# Side-chain requirements of a minibinder against a PemK/MazF family toxin

## The starting design and its pose

The starting design is a helical minibinder of 63 residues that rests its first and third helices against a type II toxin-antitoxin system PemK/MazF family toxin from Lactobacillaceae. All structures and binding effects described here are computed predictions, and none has been measured.

Target sequence: MNKIELKKCKLDTWNENKKLEATRALNNAHTLDKRHFRAGSIFWADLGENVGYEINKNRPVLILSGEHFNRGTATVAPLTGSGRLDCPEKITKTQFIVHKNDIQQLSLDYADKIRDASLVKVEQVRTISAARIGGKIGYISTDQFEKIKLRVRTLFNLKIN

Starting binder sequence: MSSKEFADLINGYFDADPETPEARLAALQRIMAKASEEDDEESRKQRRVVANKMRRVREEMAQ

A model of the two together, with the target as the first chain:
């Protein structure tokens, strides 16, 4: 099977999963609206199948948006395991390296799924439904989150005042 | 060096965001020196990462 046919198959499979997740979200809207996502927290999430260079798959995401705005959704930046330090082309100035040892209150459920170093790709920021967001992995320090916010400023050409 | 120390140095390099290719190269040379203090597998991987970034900066300087 060539690359194009394989991709089409993955999209079709994901579309069936997407229908199931969307249906569950409609049936459980009241529960999803009550979930809390604090900025600086890391959660497991299902980003699904992608187009082009969009980030896909089940992976950790960092909550960027303030808790007061996170009603049924959250705006997140993905963490990639393939962003290990031995792949230099993947480390750019809109990215931040999160070391596992710096994740506070690291969940035992996810400890074996988190690499020693993960790359927060701020340029891949997106808003996702709470229905895609699984369990809490932990959170990063205020100091690290402030530095990640600088990457957000860089991405959007925002003034520093 | 430890993977955490290296991550901190790379994050710091991008935090500083040096304006010129010369400043970027100098900052990377300091990280390379630190990664060269040991000759274990982790340090060799770190040196490869830094070397590749230095190569990209040197290519920019040649343009």
């Amino acid at each position: 099977m060539n690359k194009i046919e394989l991709k089409k198959c993955k999209l079709d499979t994901w579309n069936e999963n997407k229908k199931l997740e969307a249906t569950r979200a409609l049936n459980n809207a009241h529960t999803l609206d009550k979930r809390h996502f604090r900025a600086g927290s890391i959660f497991w999430a299902d980003l699904g199948e992608n187009v082009g260079y969009e980030i896909n798959k089940n992976r950790p995401v960092l909550i960027l948006s303030g808790e007061h705005f996170n009603r049924g959704t959250a705006t997140v930046a993905p963490l990639t395991g393939s962003g290990r330090l031995d792949c230099p082309e993947k480390i750019t100035k809109t990215q931040f390296i999160v070391h596992k040892n710096d994740i506070q209150q690291l969940s035992l459920d996810y400890a074996d799924k988190i690499r020693d170093a993960s790359l927060v790709k701020v340029e891949q920021v997106r808003t996702i439904s709470a229905a895609r967001i699984g369990g809490k992995i932990g959170y990063i320090s205020t100091d690290q989150f402030e530095k990640i916010k600088l990457r957000v400023r860089t991405l959007f050409n925002l003034k520093i005042n | 060096m430890s993977s955490k120390e290296f991550a901190d140095l790379i994050n710091g390099y991008f935090d500083a965001d040096p304006e010129t290719p010369e400043a970027r190269l100098a900052a990377l040379q300091r990280i390379m020196a630190k990664a060269s203090e040991e000759d274990d597998e982790e340090s060799r991987k770190q040196r490869r990462v830094v070397a590749n970034k230095m190569r990209r900066v040197r290519e920019e300087m040649a343009q």

Helix 1 of the binder lies along a target strand. Binder S3 hydrogen-bonds to target H99, while binder K4 touches H99 and forms a salt bridge with target D102, which also has the like-charged binder D8 nearby. Binder A7, I10 and N11 gather around target I97. Further along, binder F14 lies against target I91, T92 and K93, binder D15 pairs with target K147 and R151, and D17, in the binder loop that follows, pairs with target K93.

Helix 3 faces the target loop running from R84 to K93, where binder V49, N52 and K53 meet L85, P88 and I91, respectively. Each trial mutates the working design, meaning the best design so far, and is judged against it.

## Helix 1 and its neighbours on the target

Trial 1 makes D15W in helix 1, replacing the aspartate that rests against target K147 and forms salt bridges with K147 and R151. What D15W does, in the prediction, is reduce binding sharply. The variant cannot be placed on the target with confidence. A bulky, neutral indole probably makes a poor substitute for a carboxylate beside two positive side chains, and D15 stays.

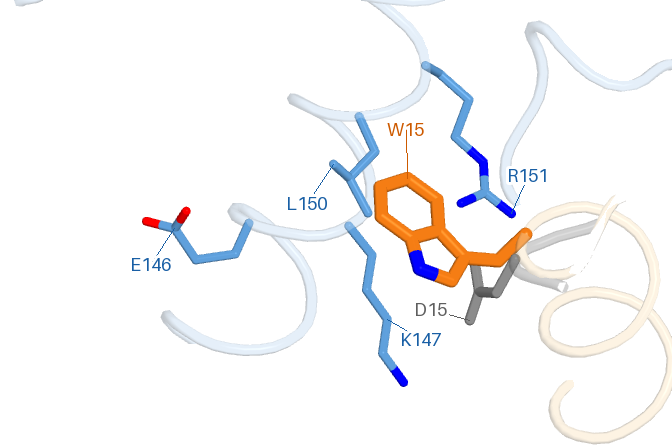
D15W overlaid on the earlier pose, with the old side chain in gray, the new one in orange and target E146, K147, L150 and R151 in blue. Each close-up shows one of several predicted models, with close polar atoms joined by dashes; the text counts only contacts that most of the models share.

Trial 2 introduces F14R where the binder's phenyl ring lies against target I91, T92 and K93. In the F14R variant, the binder's predicted hold on the target is far weaker, and the mutation is dropped. No reliable pose emerges. Arginine gives up a broad nonpolar face and would bring positive charge near target K93, either of which could account for the loss.

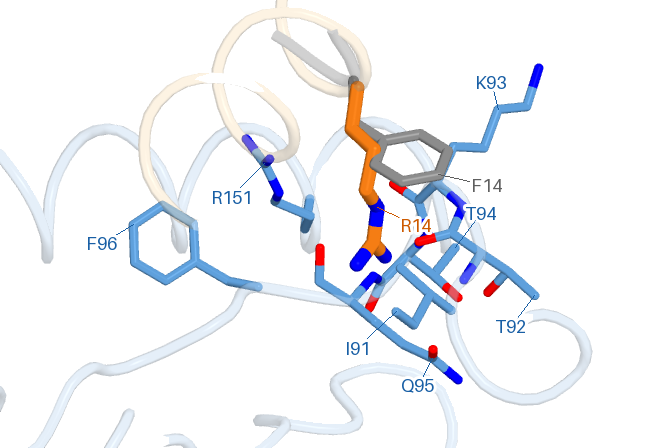
F14R overlaid on the earlier pose, with target residues I91 through F96 and R151.

Trial 3 tests F6R, at a helix 1 position with no stable contact to the target. Predicted binding with F6R holds at about the same level. The arginine grazes target L85 and the pose shifts: binder V49 gains contact with target E89, while binder N52 loses target P88 and binder K53 loses both its packing and its hydrogen bond at target I91. These changes may offset one another. The starting sequence remains the working design.

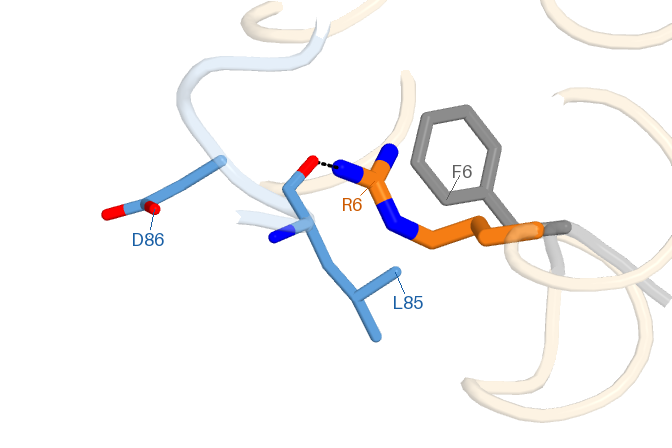
F6R beside target L85 and D86.

## Helix 3 at target I91

Trial 4 makes K53L, changing a lysine that lies against target I91 and hydrogen-bonds to its backbone. The computed effect of K53L is a large boost in binding. The leucine itself only brushes I91, but binder R56, about a turn along the helix, now hydrogen-bonds to the I91 backbone. The gain may therefore be indirect, with a shorter, helix-favoring side chain making room for R56 and removing a neighbouring positive charge. K53L enters the working design.

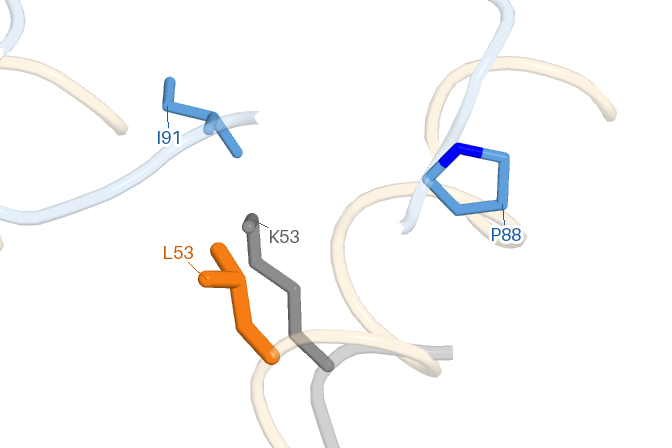
K53L beside target P88 and I91.

## The strand at target F96 and I97

Trial 5 introduces N11L in helix 1. The asparagine sits against target F96 and I97 and hydrogen-bonds to the I97 backbone, while its own backbone bonds to target R151. In the N11L variant, the modelled hold on the target is far weaker, and no trustworthy pose is found. Leucine is close to asparagine in size but has no polar group, which suggests that the bond to the strand matters more than filling the space.

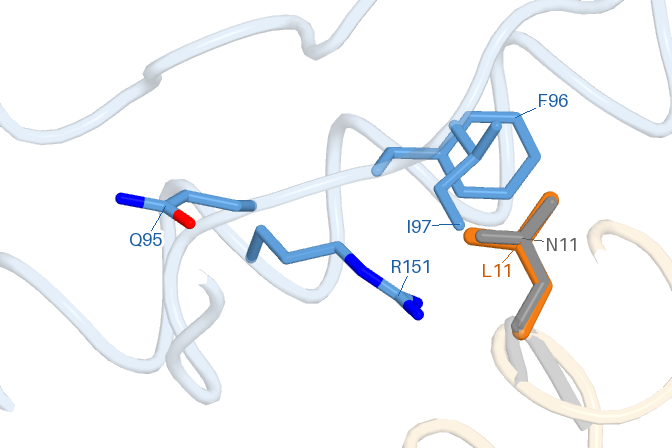
N11L overlaid on the earlier pose, with target Q95, F96, I97 and R151.

Trial 6, N11K+N52A, changes the same asparagine together with binder N52, which in the working design touches target P88 and E89 and hydrogen-bonds to the P88 backbone. Predicted binding with this pair worsens greatly, leaving the binder's placement uncertain. Lysine cannot reproduce an amide's hydrogen bonding and may be repelled by target R151, although the alanine could share responsibility.

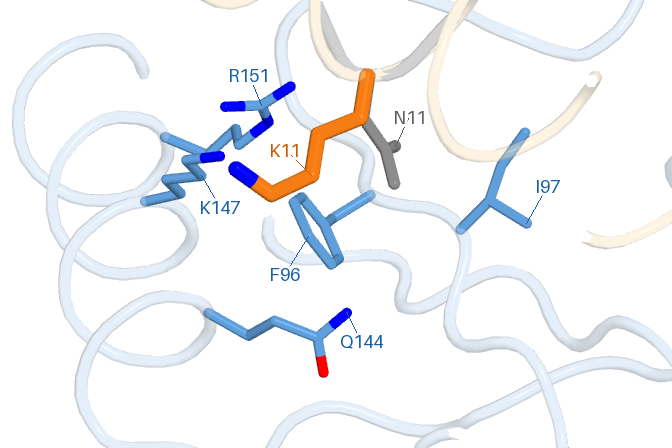
N11K overlaid on the earlier pose, with target F96, I97, Q144, K147 and R151.

Trial 7, N11Q+R56A, lengthens the amide that bonds to target I97 and removes the arginine that bonds to target I91. What the pair does is cut predicted binding severely, with no dependable pose. Backbone hydrogen bonds demand precise geometry, so glutamine may be too long, but its effect cannot be separated from the loss of R56. None of these N11 variants is carried forward.

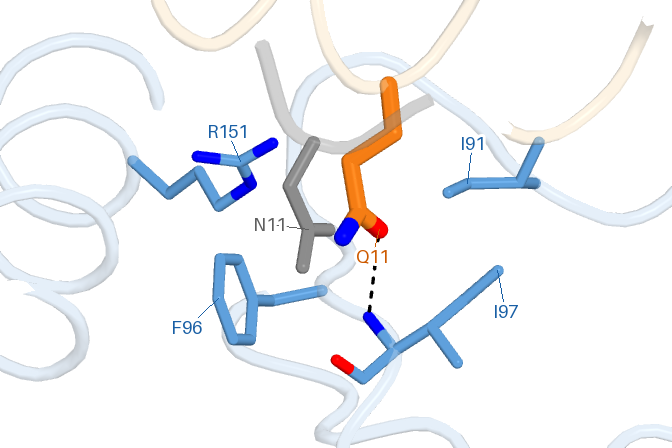
N11Q among target I91, F96, I97 and R151.

## The early turns of helix 3

Trial 8 makes K45A, trimming a binder lysine that only skims target D86. In the K45A variant, the expected hold on the target is essentially unchanged. Alanine makes no lasting contact, so the lysine's glancing approach to the aspartate seems to contribute little. The working design keeps K45.

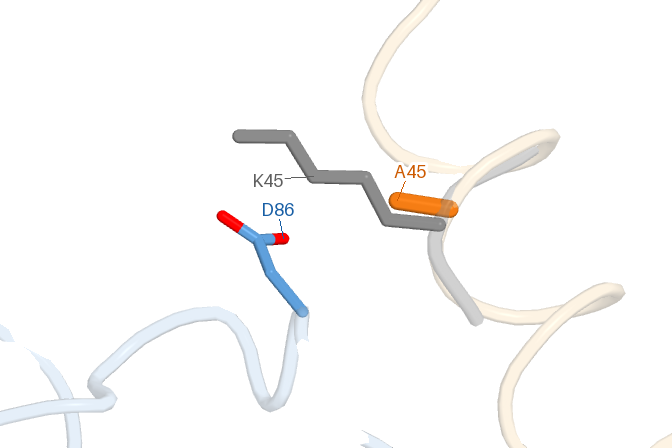
K45A beside target D86.

Trial 9 tests E41Q, neutralizing a binder glutamate that has no persistent partner on the target. Computed binding with E41Q holds roughly steady. The glutamine finds no partner either, as would be expected of a position outside the interface in this pose, and it is not adopted.

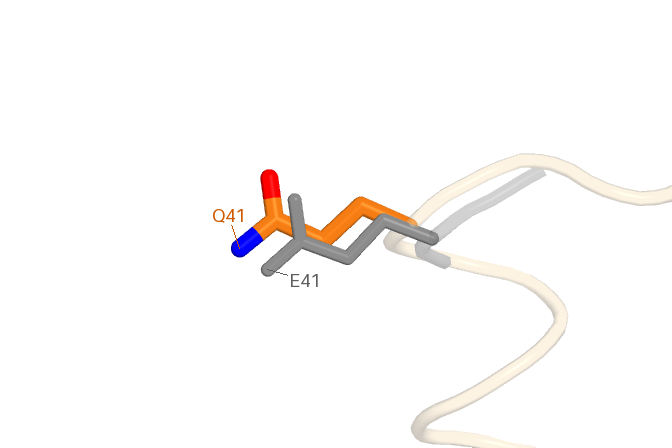
E41Q, with no target residue near enough to be drawn.

## The target's basic patch and adjoining loop

Trial 10 introduces D15Q, putting a neutral amide in place of the binder carboxylate paired with target K147 and R151. The predicted effect of D15Q is to reduce binding. Glutamine settles against target L150, and both salt bridges disappear. Together with D15W, this points to negative charge as the useful property here, with the bulk of tryptophan perhaps explaining its larger penalty. D15 is retained.

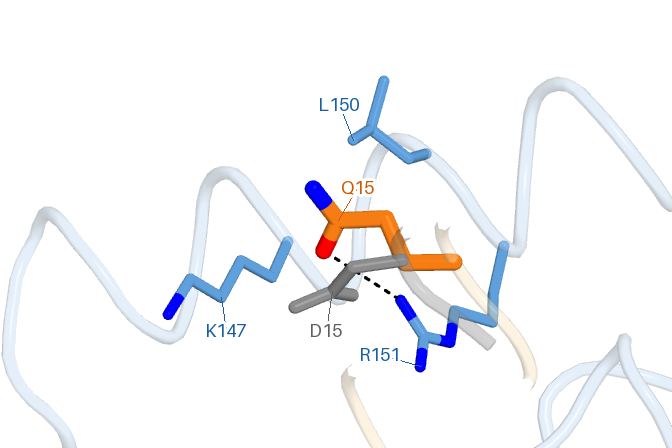
D15Q with target K147, L150 and R151.

Trial 11 makes N52S in helix 3, shortening the residue that touches target P88 and E89 and bonds to the P88 backbone. In the N52S variant, the binder's modelled grip is about the same. Serine still lies against P88 but lacks the hydrogen bond and the E89 contact, so neither appears essential. The working design does not change.

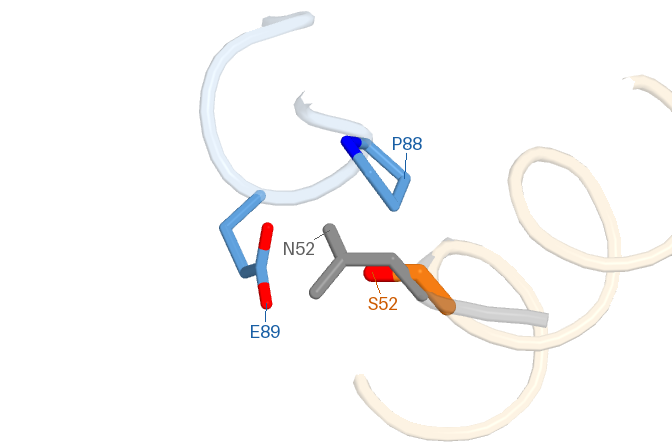
N52S beside target P88 and E89.

Trial 12 tests F14E, replacing the binder ring that covers target I91, T92 and K93 with an acid. Predicted binding with F14E worsens drastically, and the variant, which has no well-defined pose, is set aside. A negative charge might seem suited to the nearby K93, but both charges have now fared badly at this position. The likelier requirement is the ring's nonpolar surface.

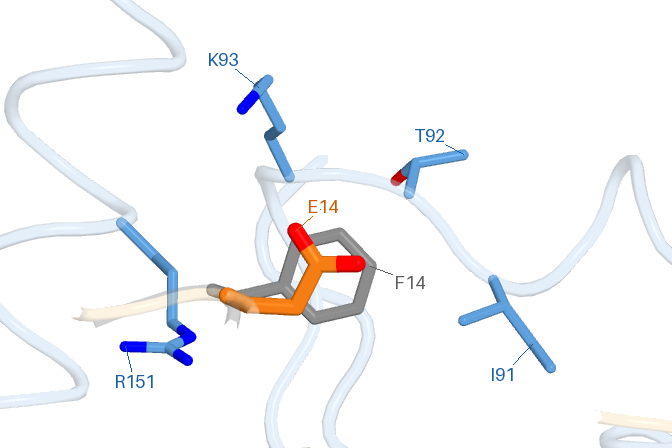
F14E with target I91, T92, K93 and R151.

## Around target I97 and I91

Trial 13, A7W+N11Y, puts aromatic rings at two helix 1 positions: the alanine touching target I97 and the asparagine that contacts F96, I97 and R151. What this combination does is lower expected binding steeply. No pose can be assigned with confidence. Two large rings may hold the helix away from the strand, but every variant lacking N11 has fared badly, so the trial says little about A7W alone.

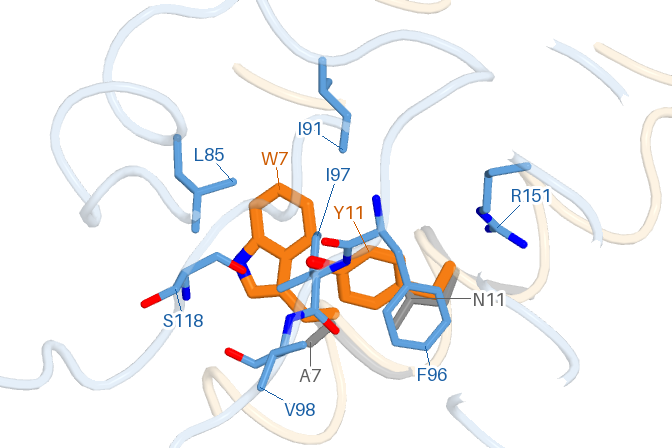
A7W+N11Y overlaid on the earlier pose, with target residues including F96, I97, V98 and R151.

Trial 14, A7R+L53E, places charges where binder A7 meets target I97 and binder L53 lightly contacts target I91. In this variant, the predicted hold on the target is far weaker, and the pose is unresolved. Charged groups are costly to strip of water beside nonpolar side chains, so either mutation could be responsible. The working design still carries only K53L.

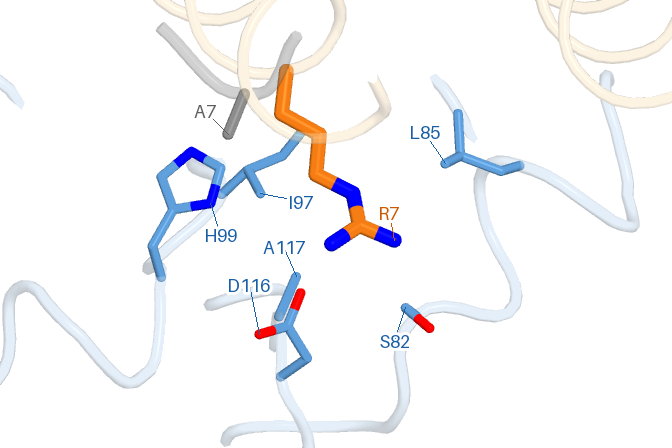
A7R with target residues including L85, I97, H99 and D116.

## The loop from target R84 to E89

Trial 15 makes E42R+K45M in helix 3, where E42 has no regular contact and K45 just reaches target D86. Predicted binding with E42R+K45M improves greatly. Binder R42 hydrogen-bonds to the backbone of target L85, and binder M45 rests against target C87. Their neighbours also engage: binder E41 forms a salt bridge with target R84 and touches L85, and binder R48 pairs with target E89, although binder N52 no longer lies against P88.

The helix appears to settle more fully along the loop. Since K45A was neutral, removing the lysine is unlikely to be the whole explanation, but neither new residue can be credited alone. Both join K53L in the working design.

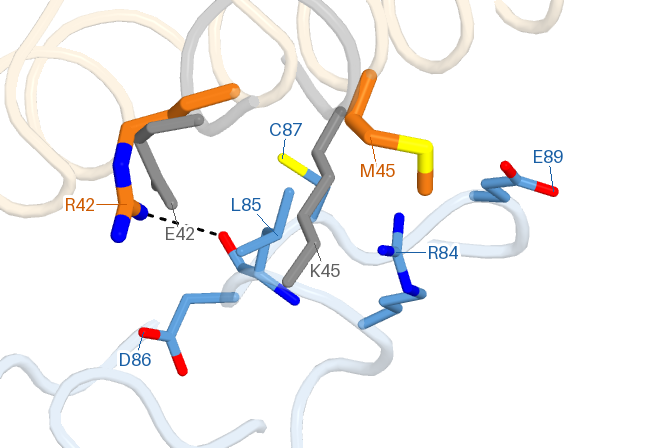
E42R+K45M along target R84, L85, D86, C87 and E89.

## The loop from target I91 to K93

Trial 16, F14Y+P18L, adds a hydroxyl to the binder ring lying on target I91, T92 and K93, and replaces a binder loop proline that has no sustained contact. What the pair does is leave computed binding much as it was. Tyrosine preserves the ring's contacts and adds a hydrogen bond to the I91 backbone, while L18 finds no partner. The conserved ring probably explains the tolerance. Neither mutation is kept.

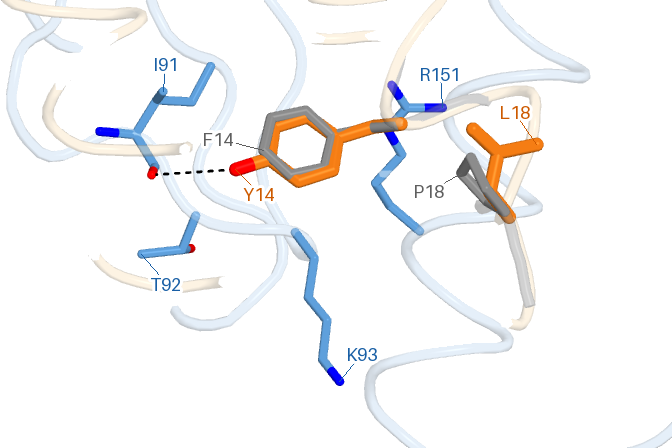
F14Y+P18L with target I91, T92, K93 and R151.

Trial 17, F14L+N52Q, exchanges the same ring for a branched aliphatic side chain and lengthens binder N52, which now bonds to the backbone of target E89. In this variant, the expected hold on the target is far weaker, with no credible pose, and the pair is discarded. Given the earlier tolerance of N52S and the losses with F14R and F14E, leucine is the likelier cause, though glutamine is not excluded.

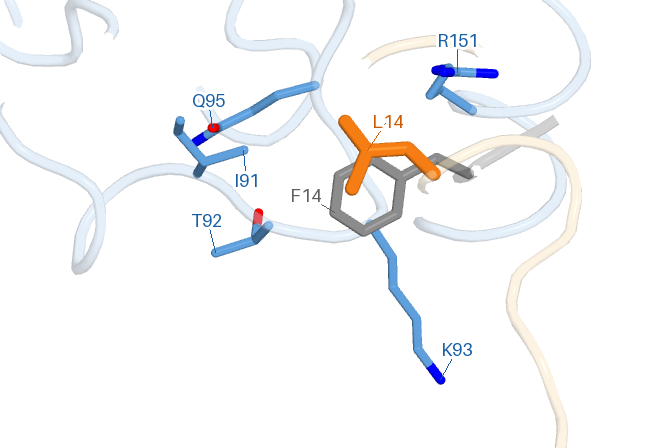
F14L with target I91, T92, K93, Q95 and R151.

Trial 18 makes F14Y alone, again at the ring facing target I91, T92 and K93. Modelled binding with F14Y holds about level. Tyrosine keeps those contacts and bonds to the I91 backbone, and binder M45 gains contact with target R84. The new hydrogen bond may only repay the cost of taking the hydroxyl out of water. F14 stays.

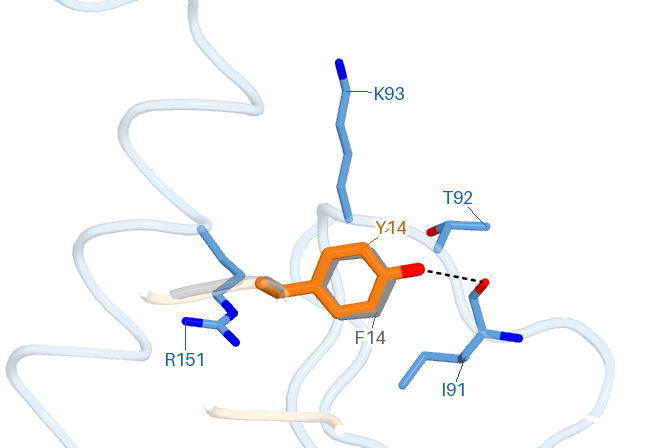
F14Y with target I91, T92, K93 and R151.

Trial 19 introduces L53I, swapping the binder leucine at the fringe of target I91 for its isomer. The predicted effect of L53I is to leave binding about where it was. Isoleucine sits more fully against I91, yet the closer contact brings no evident benefit, suggesting that either aliphatic residue serves. L53 is retained.

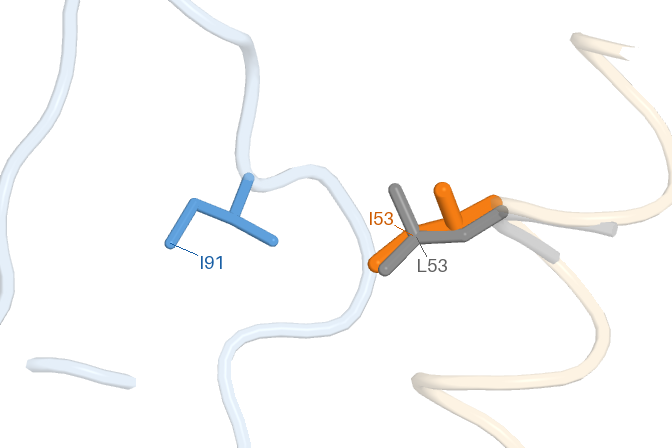
L53I beside target I91.

## The interface as a whole

The best design overall is E42R+K45M+K53L. It is predicted to bind far better than the starting design, and its interface is modelled with confidence.

Final binder sequence: MSSKEFADLINGYFDADPETPEARLAALQRIMAKASEEDDERSRMQRRVVANLMRRVREEMAQ

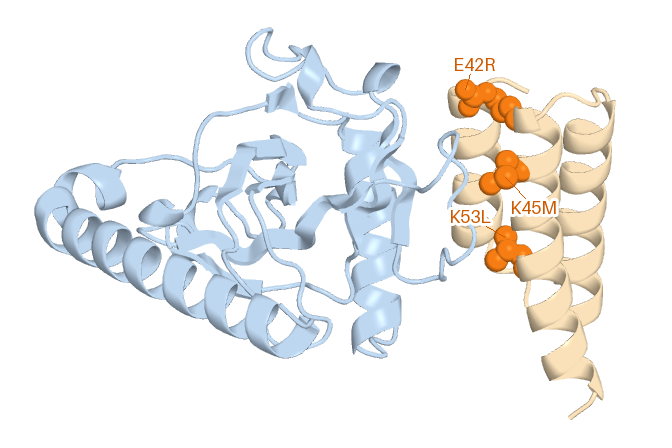
The final complex, with the target in pale blue, the binder in pale orange and the side chains that differ from the start as orange spheres.

On binder helix 1, the predictions favor asparagine at position 11 to bond with the backbone of target I97, an aromatic ring at 14 to cover target I91 to K93, and aspartate at 15 to pair with target K147 and R151. Phenylalanine and tyrosine serve about equally at 14. Alanine is the cautious choice at 7, although larger residues are tested there only alongside other mutations.

On helix 3, they favor leucine or isoleucine at 53, with binder R56 available to bond to the backbone of target I91. They also favor arginine at 42 together with methionine at 45, an arrangement in which binder E41 and R48 pair with target R84 and E89. Position 52 tolerates serine in the setting tested.

The predictions argue against replacing binder N11, putting either charge at 14, or removing the negative charge at 15. They also give no reason to value an added contact for its own sake, since neither the extra hydrogen bond at 14 nor the closer packing at 53 improves computed binding.